# An antibody Fv against a heavy-metal-associated domain

A surface that mixes charged side chains with nonpolar patches poses a chemical problem: covering the patches is favorable, but stripping water from the charges is costly unless the binder supplies new partners. Here that surface belongs to a bacterial heavy-metal-associated domain-containing protein.

Target sequence: MKENNISRYAEKKENALMETVVLKVSGMETEKDPKKVRRAAKQFEGVSKVTVNQETGEVEVGFEPPATLNVIKLAIEEEGFTVSE

Starting antibody Fv: VH: DVQLQESGPSLVKPSQTLSLTCSVTGDSVSSGLWSWIRKFPGNRLEYMGYVRYDGSTYYNPSLKSRISITRDTSKNQYYLDLNSVTTEDTATYYCANGPGQYWGQGTLVTVSA VL: DIVLTQSPATLSVTPGNSVSLSCRASQSVSDLLHWYQQKSHESPRLLIKAASFRESGIPSRFSGSGSGTDFTLSINSVETEDFGMYFCQQQYQGSYTFGGGTKLEIK

Co-folded model of the target and the binder:
């Protein structure tokens, strides 16, 4: 169990700066739009996970510095989509 | 590759409407966000506004009563109309995509009697 | 409106030397500040998005830093092709204001 506790500690330490948020994104009307959203969000160093549910408009983003939520939102909005929280 | 190209008159008289066209290839104006920007003599840039894939728009408040940005998805073009121009509207006009990665070459429009 | 003040207005440099260009916002724009280059007879070219993220195809001698109100574009070992105008732009809120520009010229 000590090895499992150390692994959990290392995992927590590794994720100390990482955030995960779910954005509500509207305007994904075509089959290509989820890919546009993923590309826009992943262009930034620090973004590690982008999961798009086109039916609900929910976009889950995992990120850490230097990426910030504001730059990710801006990039999605520059593609013409609307981002709400 | 995405390309944008402005076209329209180079000379417009005061009080007339300045009308420009941006022709887009390599991407569709039915998707994304499409902008107009201008550069005045003296190197000052002004963001004028955009039209989205759904036809909704944003206009710089300084231009709100005079500006219209529209699109024609069948021609893959979008347009700038600027009403009631004065000599202060003399500038180079650019079209650009939303992220600012692709710009037209720019077109100089002179407003003069 | 958010005012962006760029300094210096003109920067003379010998190729091979490094320079820093300043952009200061009248209020915080978070990290939502972009840098553009514009050479004579060309359209603006996006260099740096969101303070520090270099665009694809931009040489690594270009870098950006800052957040809030104070931003810097750095060019390490300036090359002759780098001469021209440099503009900052905020997209935090309002009318997406541009700075007045810095002219980078050969010394």
């Amino acid at each position: 169990m000590k090895e499992n506790n150390i692994s959990r500690y290392a995992e927590k330490k590794e994720n100390a700066l990482m955030e995960t948020v779910v954005l509500k994104v509207s305007g994904m009307e075509t089959e290509k739009d989820p890919k546009k959203v993923r590309r826009a969000a992943k262009q930034f160093e620090g973004v590690s996970k982008v999961t798009v549910n086109q039916e609900t408009g929910e976009v889950e983003v995992g990120f850490e510095p230097p990426a910030t939520l504001n730059v990710i939102k801006l990039a999605i909005e520059e593609e013409g989509f609307t981002v709400s929280e | 590759d995405v390309q944008l190209q402005e076209s329209g008159p180079s000379l417009v008289k005061p009080s007339q409407t300045l009308s420009l066209t941006c022709s887009v290839t390599g991407d569709s104006v039915s998707s994304g966000l499409w902008s107009w920007i201008r550069k005045f003599p003296g190197n000052r840039l002004e963001y004028m506004g955009y039209v989205r894939y759904d036809g909704s728009t944003y206009y710089n408040p300084s231009l709100k009563s005079r500006i219209s940005i529209t699109r024609d998805t069948s021609k893959n073009q979008y347009y700038l109309d600027l009403n009631s121009v004065t000599t202060e509207d003399t500038a180079t006009y650019y079209c650009a995509n939303g992220p600012g990665q692709y710009w037209g070459q720019g077109t100089l429009v002179t407003v003069s009697a | 409106d958010i005012v962006l003040t760029q300094s210096p207005a003109t920067l003379s440099v010998t190729p091979g030397n490094s320079v820093s260009l300043s952009c200061r916002a009248s209020q915080s724009v978070s990290d939502l500040l972009h840098w553009y280059q514009q050479k004579s007879h060309e359209s603006p070219r996006l260099l740096i998005k969101a303070a520090s993220f270099r665009e694809s195809g931009i040489p690594s001698r270009f870098s950006g830093s800052g957040s809030g109100t104070d931003f810097t574009l750095s060019i390490n070992s300036v090359e002759t092709e780098d001469f021209g105008m440099y503009f900052c732009q905020q997209q935090y809120q309002g009318s997406y204001t541009f700075g007045g520009g810095t002219k980078l010229e050969i010394k």

All structures, and all verdicts on whether binding strengthens, weakens or holds, come from computation rather than measurement. Numbering runs sequentially along each chain. Each round makes replacements in the template, the best design so far.

## The heavy-chain loops and the light-chain flank

Round 1. What follows from heavy-chain Y53T (CDR-H2) with light-chain D31E (CDR-L1) and S52Q (CDR-L2)?

Prediction: The modelled interface improves, and this becomes the template. Heavy-chain Y53 lies against target G27, E29 and G80, whereas threonine hydrogen-bonds to the G80 backbone. Light-chain E31 keeps the hydrogen bond to target T68 and adds packing there, while Q52 only grazes target P66.

Heavy-chain G32 gains a backbone-to-backbone hydrogen bond with target E79, although bonds to target T82 and E78 disappear. No single replacement can take the credit.

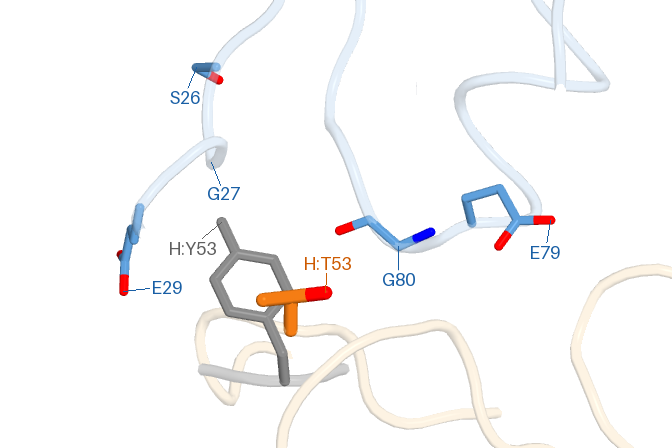
Heavy-chain Y53T near target G27, E29 and G80, with the old side chain gray, the new one orange and target residues blue. Dashes in these pictures mark polar contacts in a single prediction; the text follows the consensus of the predictions, so the two can differ.

Round 2. What about heavy-chain S30A (CDR-H1) with light-chain S95P (CDR-L3)?

Prediction: Predicted affinity rises, and both carry forward. Neither position steadily touches the target before or after, but heavy-chain R52 regains its hydrogen bond to target T82. An effect on loop shape is plausible, since proline restricts the backbone, though the contacts cannot establish it.

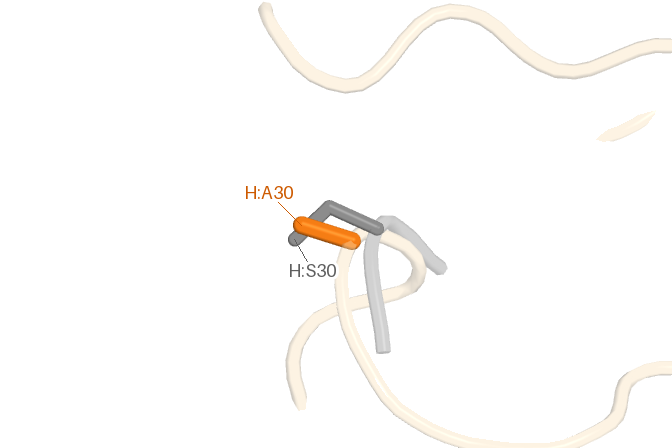
Heavy-chain S30A, with no target residue near enough to draw.

Round 3. How do heavy-chain G32Q (CDR-H1) and light-chain H34F (CDR-L1) fare?

Prediction: They are predicted to destabilize the complex severely, and the template stays. No reliable binding arrangement emerges. In the template, heavy-chain G32 bonds to the backbone of target E79, and light-chain H34 brushes target L74 and E78. Glutamine may crowd the backbone pairing, or phenylalanine may suit the nearby carboxylate poorly.

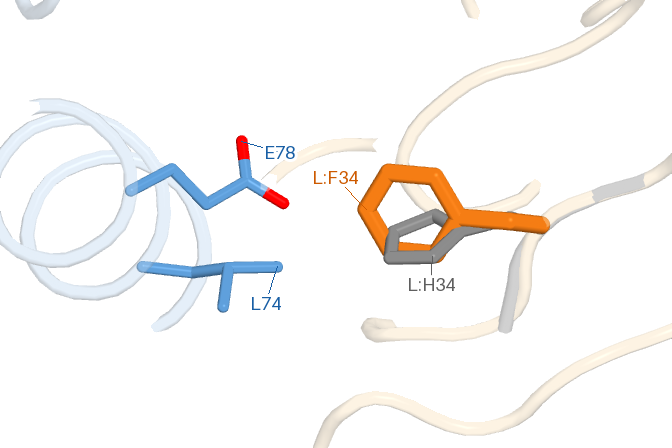
Light-chain H34F beside target L74 and E78, with the variant laid onto the template's pose.

Round 4. What happens with heavy-chain R52K (CDR-H2) and light-chain F53L (CDR-L2)?

Prediction: The predicted effect is negative, so neither is kept. Lysine preserves arginine's contacts with target G80 and T82. Leucine still meets target F44 and V71 but loses P66, and neighboring light-chain packing thins. Suspicion falls on the lost ring, although the pair leaves this unproven.

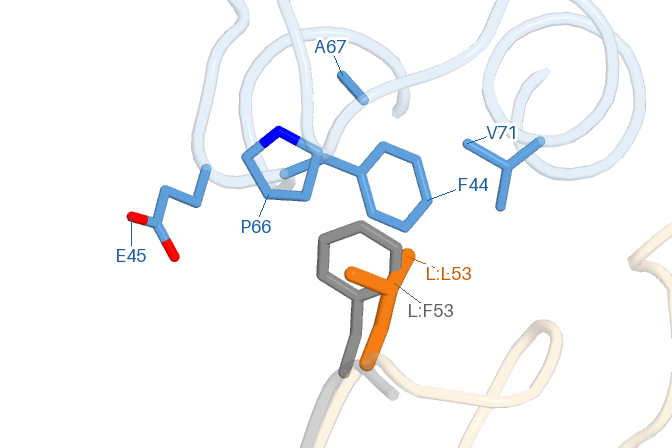
Light-chain F53L among target F44, P66 and V71.

Round 5. What comes of heavy-chain G32A (CDR-H1) and P99I (CDR-H3) with light-chain L32N (CDR-L1)?

Prediction: The modelled interface deteriorates, and the set is dropped. The backbone bond to target E79 shifts from heavy-chain position 32 to L33, while I99 rests on target E78 as proline does. Light-chain N32 hydrogen-bonds to target N70 and still meets L74, but gives up V71. Lost nonpolar contact may contribute, as may the broken bond from heavy-chain R52 to target T82.

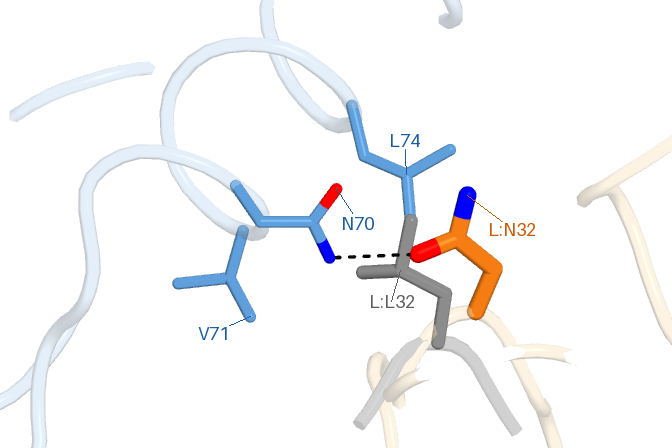
Light-chain L32N beside target N70, V71 and L74.

Round 6. Where does heavy-chain S31V (CDR-H1) with light-chain F53L lead?

Prediction: Predicted affinity falls sharply, leaving the template in place. The complex cannot be modelled with confidence. Valine lacks the hydroxyl of heavy-chain S31, which hydrogen-bonds to target D33 and K36. That loss may compound the removal of the light-chain ring from target F44, P66 and V71.

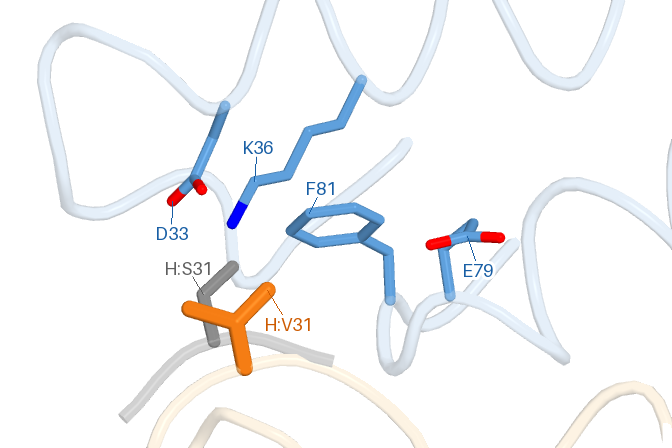
Heavy-chain S31V near target D33 and K36.

## Around target E78 and G80

Round 7. What does light-chain Q91K (CDR-L3) do?

Prediction: It is predicted to stabilize the complex and joins the template. Lysine keeps glutamine's packing on target L74 and adds a salt bridge to target E78. Light-chain K49, in the framework, trades its own bridge to that glutamate for a hydrogen bond with target Q43. Lysine's hydrocarbon stem and charged tip appear to suit a spot where leucine and glutamate sit together.

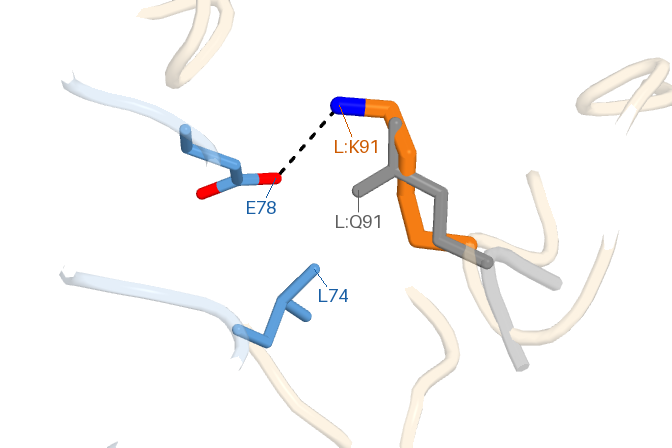
Light-chain Q91K beside target L74 and E78.

Round 8. How does the complex respond to heavy-chain S31F, L33I (both CDR-H1) and T53F?

Prediction: The trio is predicted to impair binding and is set aside. Heavy-chain F31 exchanges hydrogen bonds to target D33 and K36 for packing on T30. Heavy-chain I33 keeps target G80 but loses E78, and F53 moves from target E29 to G27 and G80. The salt bridge from heavy-chain D27 to target K36 also goes, so nonpolar contact seems a poor substitute for this polar network.

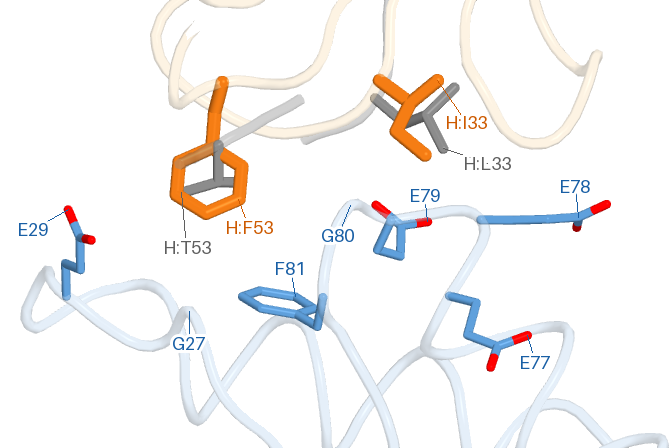
Heavy-chain L33I and T53F near target G27, E29, E78 and G80.

Round 9. And heavy-chain D54K (CDR-H2) with P99Y (CDR-H3)?

Prediction: Predicted affinity falls, and the template stands. Lysine packs on target E29, which aspartate hardly reaches, but forms no salt bridge. Tyrosine adds target A75 to proline's contact with E78, while light-chain H34 loses its hydrogen bond to that glutamate. The ring may disturb the glutamate's surroundings, though either replacement could be responsible.

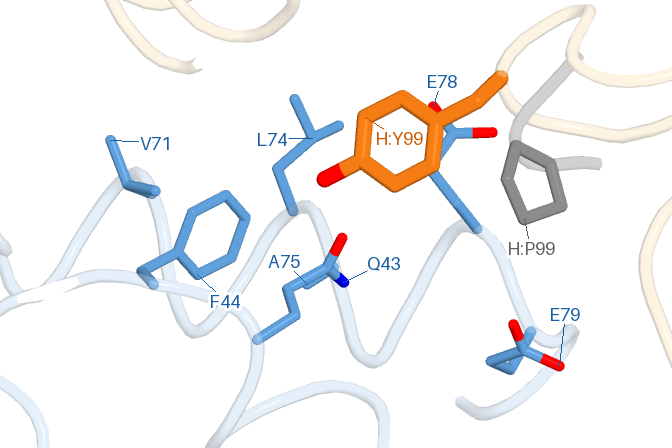
Heavy-chain P99Y near target A75 and E78.

## The rim of the interface

Round 10. What is the effect of light-chain S30G (CDR-L1)?

Prediction: Predicted affinity holds about level, and the template keeps serine. The hydrogen bond to target N70 vanishes with nothing in its place. Water may satisfy that asparagine about equally well.

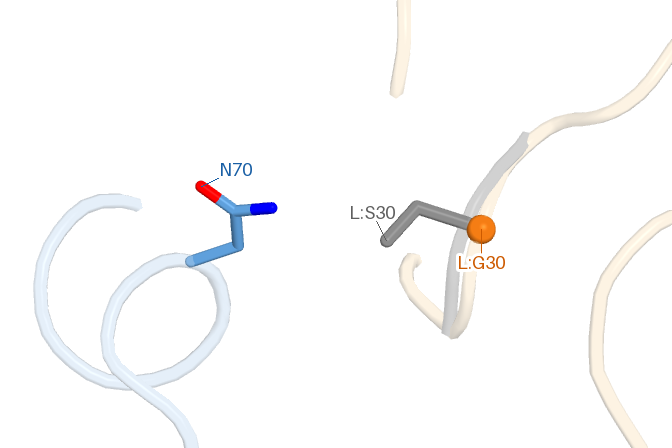
Light-chain S30G beside target N70.

Round 11. What about light-chain E31V?

Prediction: The predicted effect is neutral, and glutamate stays. Valine gives up the hydrogen bond to target T68 and only skims T68 and V71. Light-chain S30 also releases target N70, while heavy-chain S31 gains a backbone hydrogen bond to target K36. These polar light-chain contacts appear dispensable.

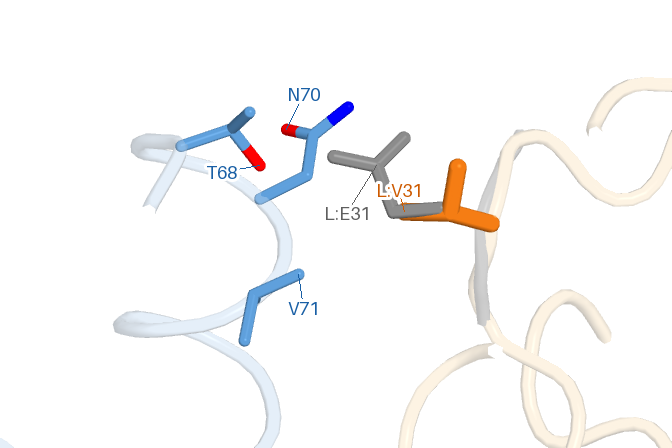
Light-chain E31V near target T68, N70 and V71.

Round 12. How does heavy-chain D54P fare?

Prediction: The modelled interface is about as good as before, and the replacement is not adopted. Both residues scarcely touch target E29. Removing a negative charge near that glutamate brings no evident benefit, perhaps because the contact is so marginal.

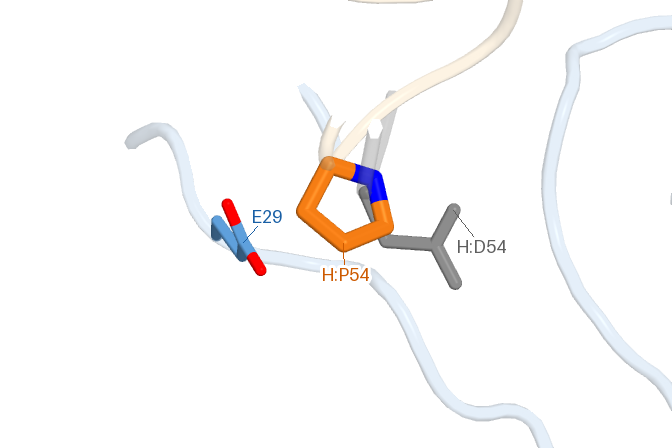
Heavy-chain D54P near target E29.

Round 13. What does light-chain F53L do alone?

Prediction: It is predicted to destabilize the complex, so phenylalanine remains. The ring spans target F44, P66 and V71, whereas leucine meets Q43 and F44. A broad aromatic face probably covers this nonpolar patch better, consistent with rounds 4 and 6.

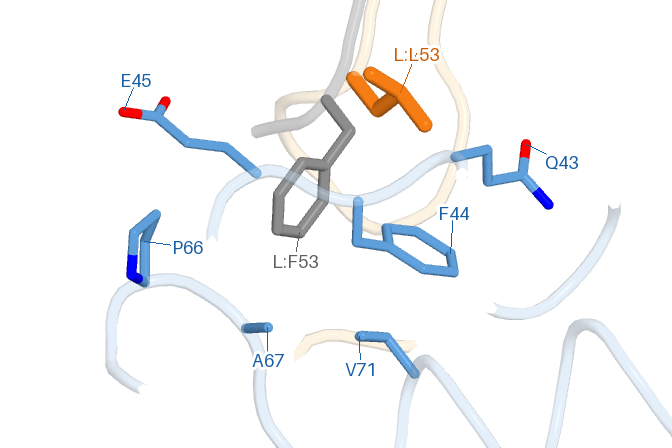
Light-chain F53L near target Q43, F44, P66 and V71.

## CDR-H3 and CDR-H1

Round 14. What follows from heavy-chain G98Y (CDR-H3)?

Prediction: The modelled interface deteriorates markedly, and glycine is retained. Tyrosine presses on target E78, which glycine just brushes. Meanwhile heavy-chain D27, S31 and L33 lose contacts with target K36, D33 and E78, respectively. The added bulk probably displaces CDR-H1.

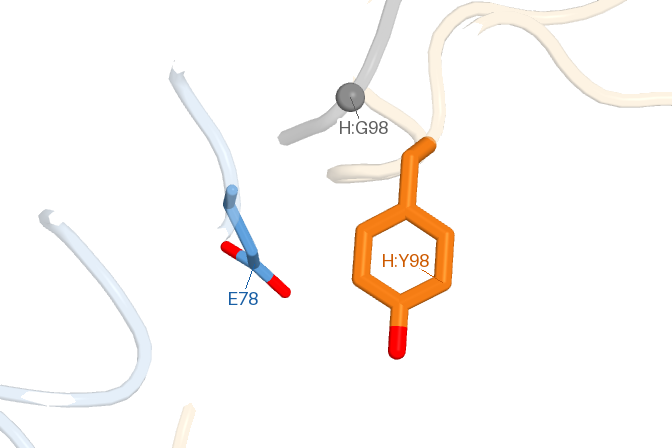
Heavy-chain G98Y beside target E78.

Round 15. What happens with heavy-chain G32I and G98W together?

Prediction: The predicted effect is strongly negative, and both are discarded. No dependable pose is found. Large side chains replace glycines facing target E79 and E78, so crowding is a reasonable inference, though the blame cannot be divided.

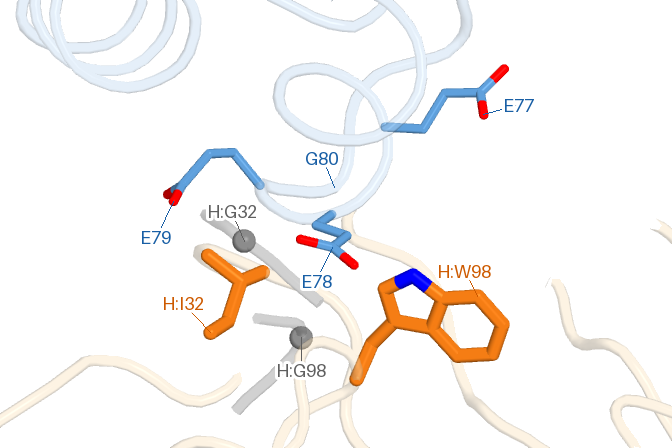
Heavy-chain G32I and G98W near target E77, E78, E79 and G80.

Round 16. What comes of heavy-chain L33Y?

Prediction: It is predicted to impair binding greatly, and the template is unchanged. Tyrosine lies against target E78 and G80 just as leucine does, so the contacts do not explain the result. The ring may simply be too large.

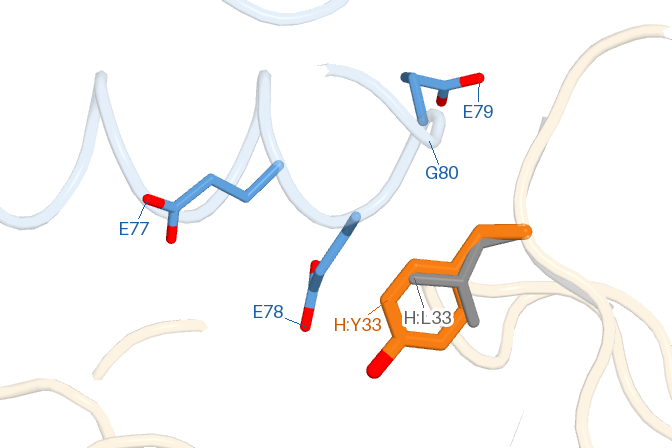
Heavy-chain L33Y near target E78 and G80.

Round 17. Where does heavy-chain S31T lead?

Prediction: Predicted affinity is essentially unchanged, and serine stays. Threonine keeps the hydrogen bond to target D33 and packs on K36 instead of bonding to it. Set beside the valine and phenylalanine variants, this suggests the hydroxyl matters, though those carry other replacements too.

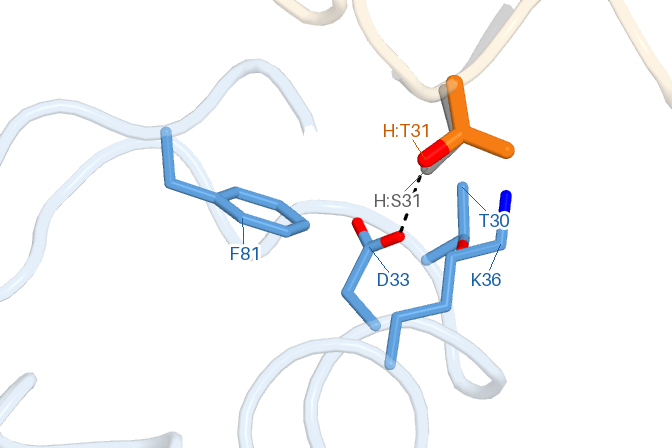
Heavy-chain S31T near target D33 and K36.

Round 18. How does the complex respond to heavy-chain L33N?

Prediction: The replacement is predicted to preserve binding and is not carried forward. Asparagine keeps contact with target E78 but not G80. Heavy-chain T53 gains hydrogen bonds to the target G80 backbone, while R52 releases target T82. Size may matter more than polarity at this position.

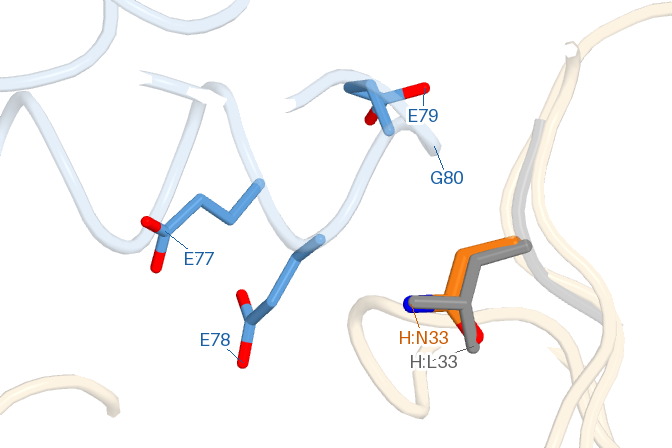
Heavy-chain L33N near target E78 and G80.

## What this target wants

The best design is the template from round 7, predicted to bind far better than the start. It carries heavy-chain S30A and Y53T with light-chain D31E, S52Q, Q91K and S95P.

Final sequence: VH: DVQLQESGPSLVKPSQTLSLTCSVTGDSVASGLWSWIRKFPGNRLEYMGYVRTDGSTYYNPSLKSRISITRDTSKNQYYLDLNSVTTEDTATYYCANGPGQYWGQGTLVTVSA VL: DIVLTQSPATLSVTPGNSVSLSCRASQSVSELLHWYQQKSHESPRLLIKAAQFRESGIPSRFSGSGSGTDFTLSINSVETEDFGMYFCQQKYQGPYTFGGGTKLEIK

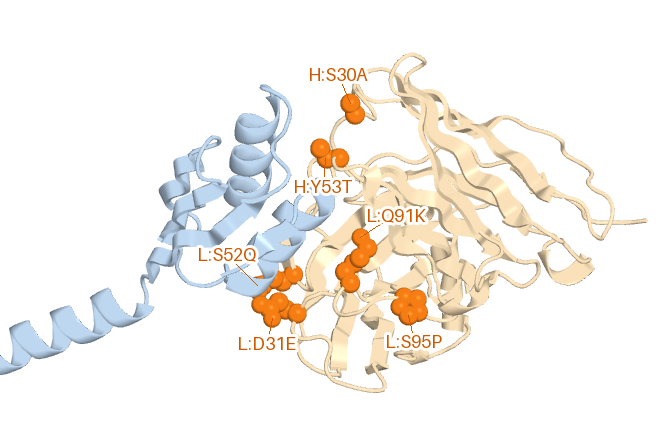
The whole final complex, with the target pale blue, the binder pale orange and side chains that differ from the start as orange spheres.

On the light chain, the predictions favor lysine at 91, packing on target L74 and pairing with E78, and an aromatic ring at 53 over target F44, P66 and V71. Light-chain L32 and H34 also serve this area, though neither is tested alone. The polar contacts at light-chain 30 and 31 appear negotiable.

On the heavy chain, the predictions favor a small hydroxyl side chain at 31 facing target D33 and K36, with D27 supplying a salt bridge to the latter. They also favor glycine at 98, probably glycine at 32, and a modest side chain at 33. Above all, they argue against adding bulk against target E78, E79 and G80, where the antibody seems to need a close approach.